# Side-chain changes at the interface of a nanobody and a pentatricopeptide repeat protein

The target is a pentatricopeptide repeat-containing protein from Mesangiospermae, possibly a single domain of it.

Target sequence: MLSKGQGNTMRTYELLVCALEKDNRAEEAHRIWQKKIAHDLHSVPWRFCHLMLATYYRNNRLDRLVKLFKELEACGRKLPSKDIIWKVEDAYEMLGLPEEKKALLDKYKDLYNKPSRNDRKKGSKFKKAEMNKTAG

Starting nanobody, numbered sequentially: EVQLQESGGGLVQAGGSLRLSCAASGSIFSKYAVGWYRQAPGKQREVVAVITRTGAAVYVDSVKGRFTISRDNAKNTVYLQMNSLKPEDTAVYYCNVLDGFDEALGEWGKGTLVTVSS

Predicted structure:
Amino acid sequence: MLSKGQGNTMRTYELLVCALEKDNRAEEAHRIWQKKIAHDLHSVPWRFCHLMLATYYRNNRLDRLVKLFKELEACGRKLPSKDIIWKVEDAYEMLGLPEEKKALLDKYKDLYNKPSRNDRKKGSKFKKAEMNKTAG
Amino acid sequence: EVQLQESGGGLVQAGGSLRLSCAASGSIFSKYAVGWYRQAPGKQREVVAVITRTGAAVYVDSVKGRFTISRDNAKNTVYLQMNSLKPEDTAVYYCNVLDGFDEALGEWGKGTLVTVSS
Repeated sequence: MLSKGQGNTMRTYELLVCALEKDNRAEEAHRIWQKKIAHDLHSVPWRFCHLMLATYYRNNRLDRLVKLFKELEACGRKLPSKDIIWKVEDAYEMLGLPEEKKALLDKYKDLYNKPSRNDRKKGSKFKKAEMNKTAG
Repeated sequence: EVQLQESGGGLVQAGGSLRLSCAASGSIFSKYAVGWYRQAPGKQREVVAVITRTGAAVYVDSVKGRFTISRDNAKNTVYLQMNSLKPEDTAVYYCNVLDGFDEALGEWGKGTLVTVSS
């Protein structure tokens, strides 16, 4: 445990999760997340939430990925990035959950729609603002 | 209880290199991940690199490619090789063990000062 009230504790755990995954110990990373971090999802930096979703995806823990995503939606936090939506979509597909996949795509239609060839001039500010707000 | 001692700091010109050492009393490094941290004047202490007990290493973006964390289990020592140093790297550097679930880790050491002049 880090000594008294450090403002940097979450960043340390972010790096530790990454390092554990590199070490093929994603199960330990999951347990750290559950035990130390996820008790108050509202306060967890968005970057860390994104990291855990990506970690679950890379390690084929699609059950954990969709569970965490649903918990984040219930918190009413920031709009997920397109990258997250693609991972969740893929997870629903691989888990055989077509109704959940359809609901996901319908809910996030504006974010998930990529600008066509020239649509970027019309100001997909929604997409820009999200990327700027992923850091907590 | 873990007691840590940092060493290897000093004054160096921008573009130069230093190698910091983190030694522990007892044989504990093989059991824990270790982090290097730094604290610049007037700023919060921040992590810069983490290494697992088996050698997997990760870095914050500001030092990636310039700093290398490593460990020597036989010497119960963790190192931070710092290359291409910039004035922004000026700080007191600390190491500490990281505890996923176990009891309190060692207290912070006194750190080692790194000063990078232009």

All structures and effects on binding described here are computed, and none has been tested by experiment.

## CDR2 and CDR3 against the target's first helix

Relative to the starting design, A57M in CDR2 makes the nanobody a poorer predicted binder. Position 57 hydrogen-bonds to target K22 through its backbone, and methionine keeps that bond without adding a contact. Elsewhere, binder V50 loses target L16 and binder F101 loses target I32. These losses may account for the result, although their link to the change is unclear. A57 stays.

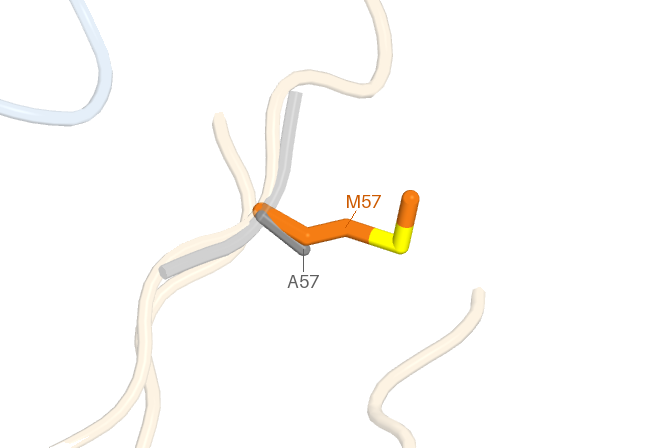
A57M, with no target residue near enough to draw; in the close-ups the old side chain is gray, the new one orange and target residues blue. In every panel, a dashed line is a polar contact in that particular model; the discussion ignores those that don't recur across predictions.

With L98V in CDR3, predicted affinity rises. Leucine rests against target T12, whereas valine touches both T12 and L16. Binder D99 also gains a backbone hydrogen bond to target N8, while binder R45 loses its own bond to N8 and binder W108 leaves target L2. The shorter, branched side chain appears to fit the helix face more closely, and this mutant becomes the best design so far.

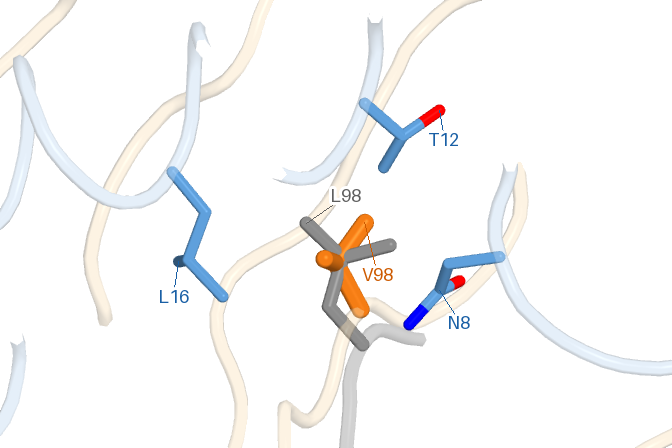
L98V with target N8, T12 and L16.

The next change, V58F in CDR2, is predicted to reduce binding greatly. Valine lies against a hydrophobic patch formed by target L15, C18 and A19. The mutant yields no reliable bound structure, so the ring's contacts cannot be read. It may be hard to accommodate with the surrounding binder residues as they stand, and the change is not kept.

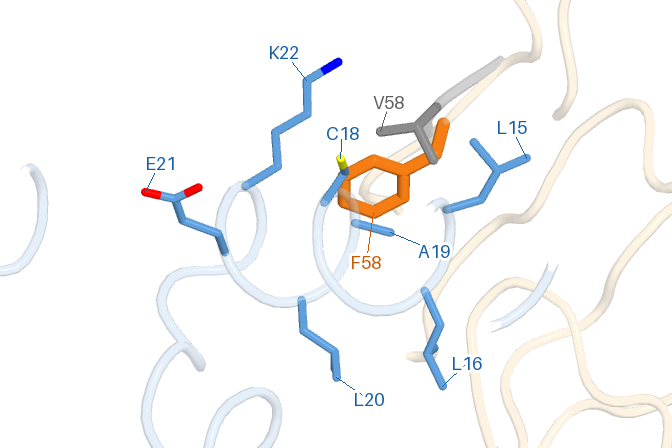
V58F laid onto the earlier pose, with target L15, C18, A19 and K22.

In prediction, the T52W mutant looks like a far worse binder than the best design so far. T52, in CDR2, sits against target A19, L20 and D23 and hydrogen-bonds to D23. With tryptophan, the nanobody cannot be placed with confidence. The indole removes the hydroxyl and is probably too large for a site so close to the helix.

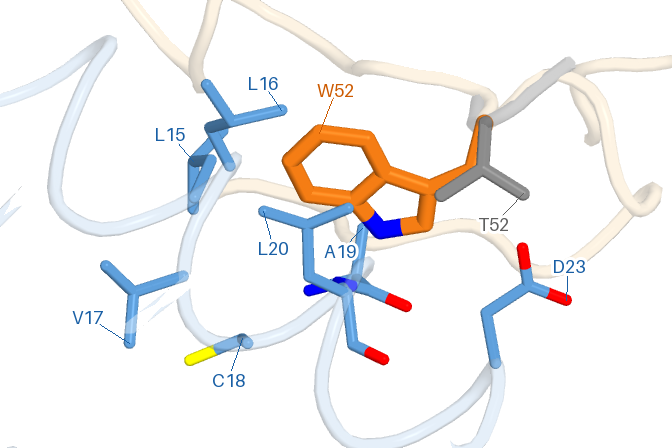
T52W laid onto the earlier pose, with target A19, L20 and D23.

Compared with the best design so far, V98E gives a much poorer predicted binder. Glutamate still touches target T12 but loses L16. Binder Y37 gains nonpolar contact with T12, yet binder T52 loses its hydrogen bond to target D23, and binder A56 and V60 lose target K22 and L15, respectively. An unpaired charge beside a hydrophobic surface is a likely cause, so V98 stays.

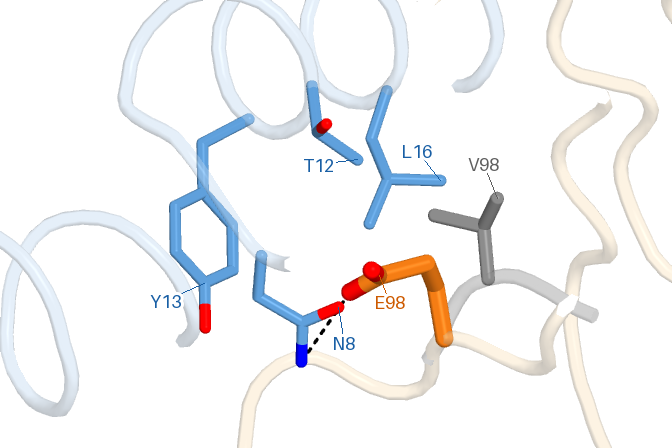
V98E with target N8, T12, Y13 and L16.

## The region around target D23 and the CDR3 loop

When T54R is introduced in CDR2, predicted affinity holds steady. Threonine hydrogen-bonds to target D23. Arginine instead lies against D23 and brings its positive charge near that of target R25, while binder W108 regains target L2. The added contact may offset the lost bond and the repulsion, and T54 is retained.

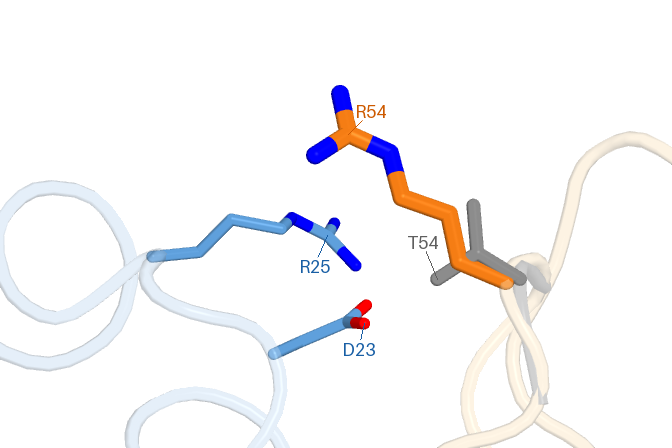
T54R with target D23 and R25, the old binder laid onto the new pose.

Together, T52S, V58Y and F101I are predicted to reduce binding. Tyrosine keeps target L15, C18 and A19 and extends to K22. Serine, however, loses the hydrogen bond to target D23 and only grazes L16 and L20. In CDR3, isoleucine gives up the contacts of F101 with target R31, I32 and K35 and merely brushes K36. The backbone bonds from binder A57 to target K22 and from binder D99 to target N8 also disappear. The losses seem to outweigh the ring's extra reach, but no one change can be blamed.

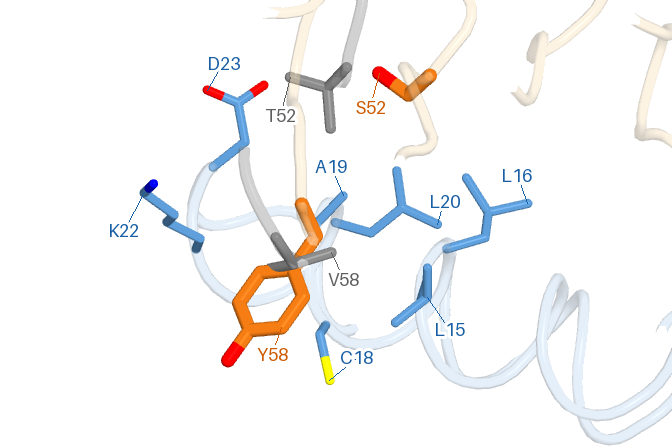
V58Y and T52S with target L15, C18, A19, K22 and D23.

The mutant carrying T52F, F101Y and E103A looks far worse in prediction than the best design so far. It has no dependable bound structure. The changes remove the hydroxyl that bonds to target D23, add a polar group to the ring beside target I32, and delete the salt bridge between binder E103 and target K36. Crowding at position 52 would agree with the tryptophan result, although the other changes may contribute.

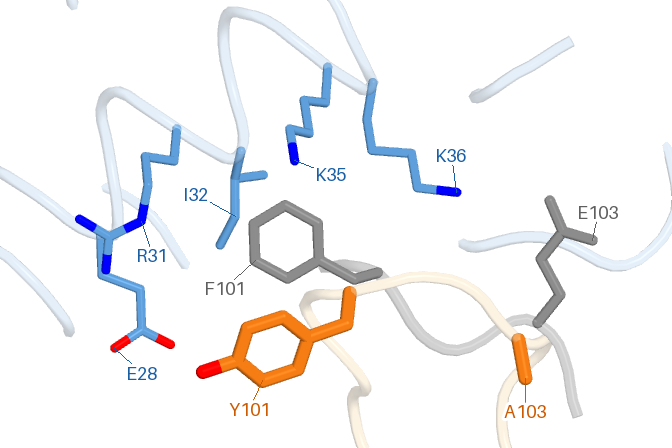
F101Y and E103A laid onto the earlier pose, with target R31, I32, K35 and K36.

Relative to the best design so far, T54V, F101G and E103D make a poorer predicted binder. Valine cannot hydrogen-bond to target D23 and only skims D23 and R25. Glycine loses the ring's contacts with target R31, I32 and K35, and the shorter aspartate fails to keep the salt bridge to target K36. The nanobody moves, with binder A56 leaving target K22 and binder D99 losing its bond to target N8. Each change gives up an interaction, so their shares cannot be separated.

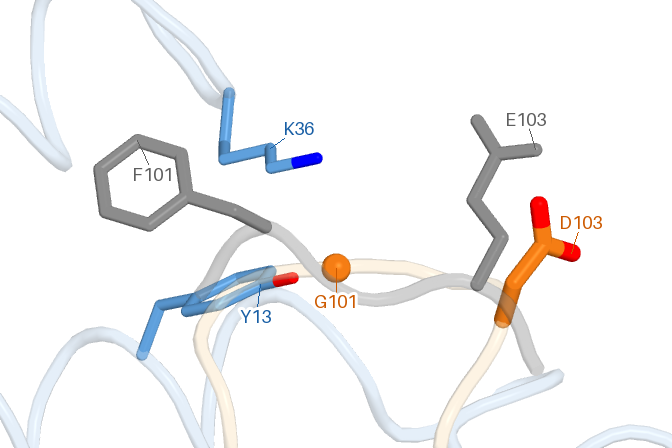
F101G and E103D with target Y13 and K36, the old binder laid onto the new pose.

With T52A alone, predicted affinity falls. Alanine still touches target A19 and D23 but loses L20 and the hydrogen bond to D23. Binder T54 settles against D23, evidently without compensating. Small size alone therefore seems insufficient at position 52, where the hydroxyl, the contact with target L20 or both appear to matter.

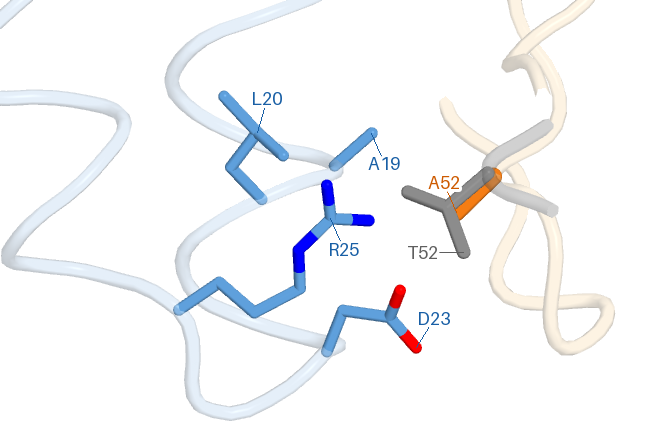
T52A with target A19, L20, D23 and R25.

The combination of T52D, R53K and E103P is predicted to weaken binding greatly. The nanobody adopts a different pose, in which D52 forms a salt bridge with target R11 and touches L15. Binder R53 lay near the positive charge of target R25, whereas K53 has no lasting contact. P103 trades the salt bridge to target K36 for a backbone bond to target K22 and contact with target R58. In the former pose, D52 would face the negative target D23, which may help to explain the rearrangement. These changes are all discarded.

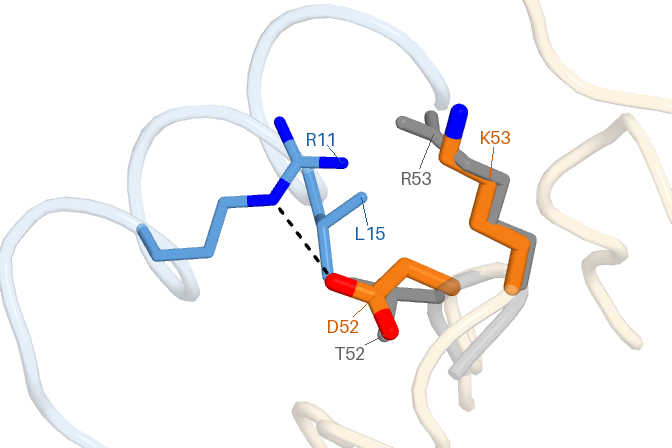
T52D and R53K with target R11 and L15, the old binder laid onto the new pose.

## CDR1 and CDR2 along the helix face

The mutant with A33I, T52S and V58F looks like a better predicted binder than the best design so far. In CDR1, alanine hardly reaches target L16, but isoleucine covers L16, A19 and L20. Serine keeps target A19 and the hydrogen bond to D23, while phenylalanine spans target L15, C18, A19 and K22. The nanobody shifts, and binder R53 and T54 gain backbone hydrogen bonds to target D23. In exchange, binder A56 leaves target D23, binder A57 loses its bond to target K22, and binder V60 leaves target L15.

V58F alone is strongly unfavorable in prediction, and T52S has already appeared in a poorer mutant, so context evidently matters. One reading is that I33 takes over target L20 from the smaller residue 52, in a pose that admits the ring at 58. No mutant isolates that contribution, and all three changes are carried forward.

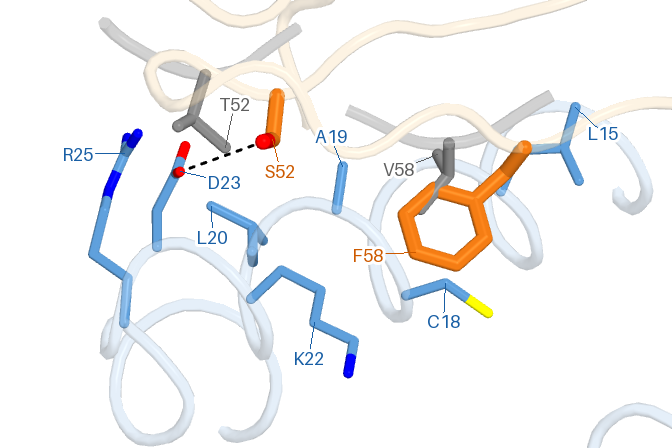
V58F and T52S with target L15, C18, A19, K22 and D23.

## CDR3 and the hydrophobic patch at target L15

Against this new best design so far, D102Q in CDR3 gives an equivalent predicted binder. Aspartate only grazes target G7 and N8, and glutamine does the same while also brushing Y13. Although the pose moves, neither residue makes a firm contact, which suggests that the charge here matters little. D102 stays.

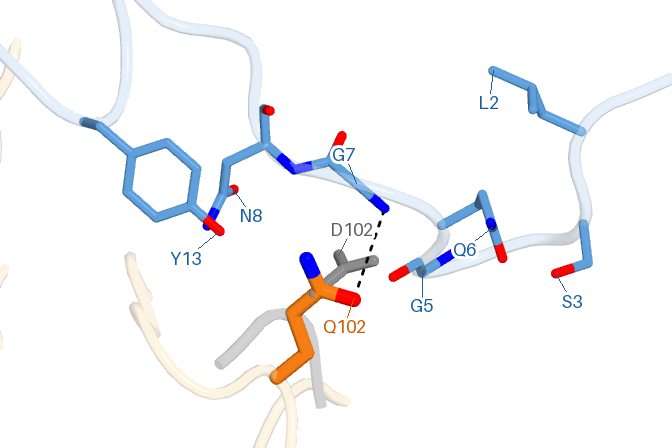
D102Q with target G7, N8 and Y13.

When S52R, Y59H and G106N are introduced together, predicted affinity falls steeply. No trustworthy bound structure emerges. Binder Y59 had only glancing contact with target R11, L15 and G136, as did binder G106 with target M1, whereas S52 bonded to target D23. Arginine could in principle pair with D23, but its bulk makes it a likely culprit, as with the other large residues at 52. The mutant does not isolate it.

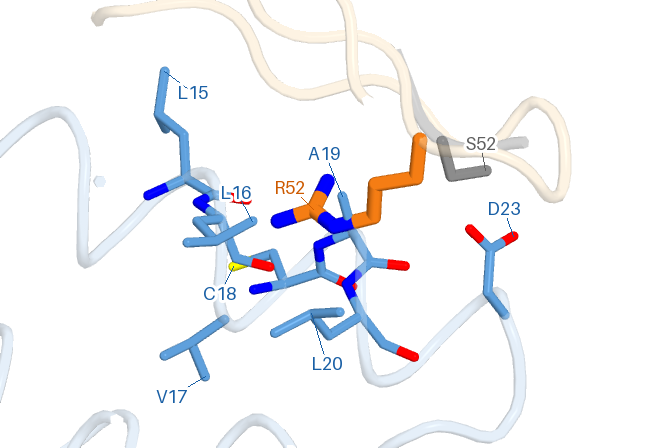
S52R laid onto the earlier pose, with target A19, L20 and D23.

The change F101L is predicted to leave binding about the same. In the best design so far, the ring's steady contact is with target I32 alone, and leucine preserves it despite a shift in pose. An aromatic ring thus seems unnecessary as long as a hydrophobic side chain reaches I32. F101 is retained.

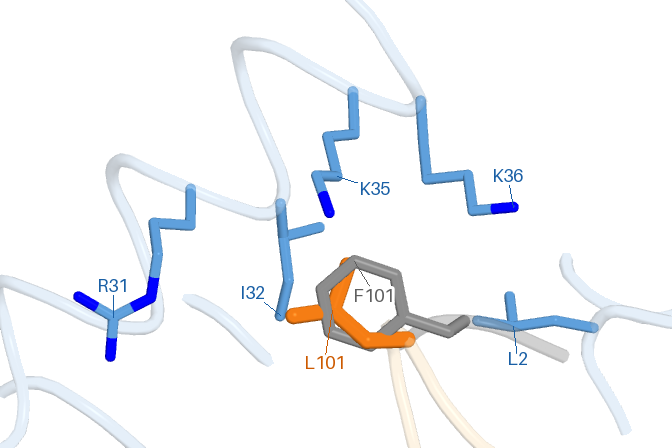
F101L with target R31, I32, K35 and K36.

The F58M, D99I and G100Q mutant looks like a worse predicted binder than the best design so far. Methionine touches target L15, C18, A19 and K22, just as phenylalanine does. I99 keeps the backbone bond to target N8 and adds contact with L2. Q100 meets target L16 and I32 but loses glycine's backbone bond to target Y13, and the pose shifts. That lost bond or a less snug fit at 58 could be responsible, but the contacts do not settle the question.

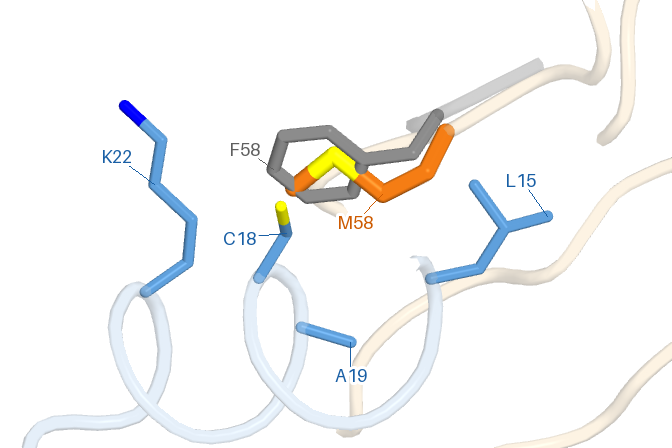
F58M with target L15, C18, A19 and K22.

Relative to the best design so far, F58I, N96I and D102S also make a poorer predicted binder. Isoleucine at 58 meets the same target residues as the ring. In CDR3, I96 loses a faint contact with target M1, and S102 loses those with target G7 and N8. Binder Y37 gains a hydrogen bond to target T12 as binder V47 leaves it, while binder T54 and V60 gain contact with target D23 and L15, respectively. These exchanges do not clearly explain the decline. The loss of F58 is shared with the preceding mutant, which hints that the ring fits this pose better.

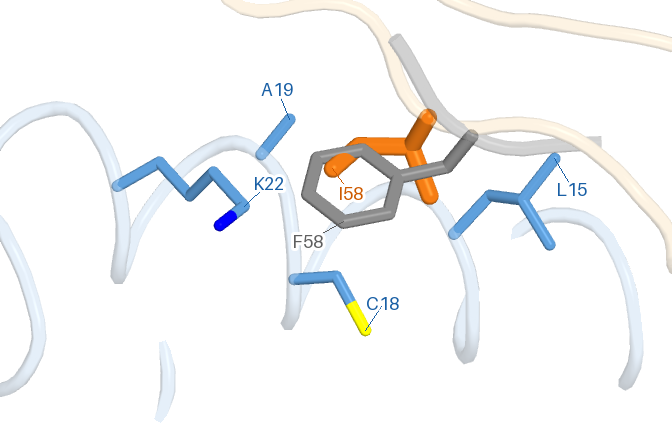
F58I with target L15, C18, A19 and K22.

## The interface as a whole

The best design overall carries A33I, T52S, V58F and L98V. It is predicted to bind far better than the starting nanobody, and its interface is modelled with confidence.

Final sequence: EVQLQESGGGLVQAGGSLRLSCAASGSIFSKYIVGWYRQAPGKQREVVAVISRTGAAFYVDSVKGRFTISRDNAKNTVYLQMNSLKPEDTAVYYCNVVDGFDEALGEWGKGTLVTVSS

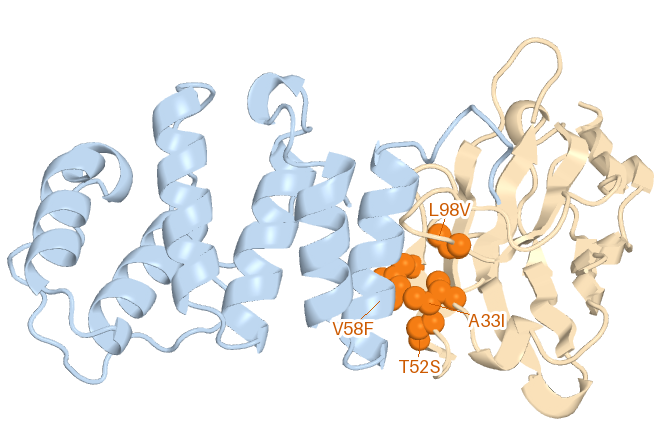
The final complex, with the target in pale blue, the binder in pale orange and the side chains that differ from the start as orange spheres.

The predictions favor hydrophobic cover of the target helix running from R11 to D23. Binder I33 covers target L16, A19 and L20, V98 meets L16, and framework V47 joins V50 at L15. Binder F58 spans target L15, C18, A19 and K22, but its ring is favored only in the company of I33 and S52. Beside this helix, either phenylalanine or leucine at binder position 101 serves to reach target I32.

Polar contacts border this surface. Target D23 is best met by a small hydroxyl-bearing residue at binder position 52, supported by T54 and the backbone of R53. The backbones of binder D99 and G100 bond to target N8 and Y13, and binder D61 forms a salt bridge with target R47. Arginine at 54 and glutamine at 102 are tolerated without predicted gain.

The predictions argue against alanine or tryptophan at 52, methionine at 57 and glutamate at 98. Evidence from combined changes also cautions against other bulky or charged residues at 52, and against replacing F58 or G100 once the nanobody has taken up its final pose.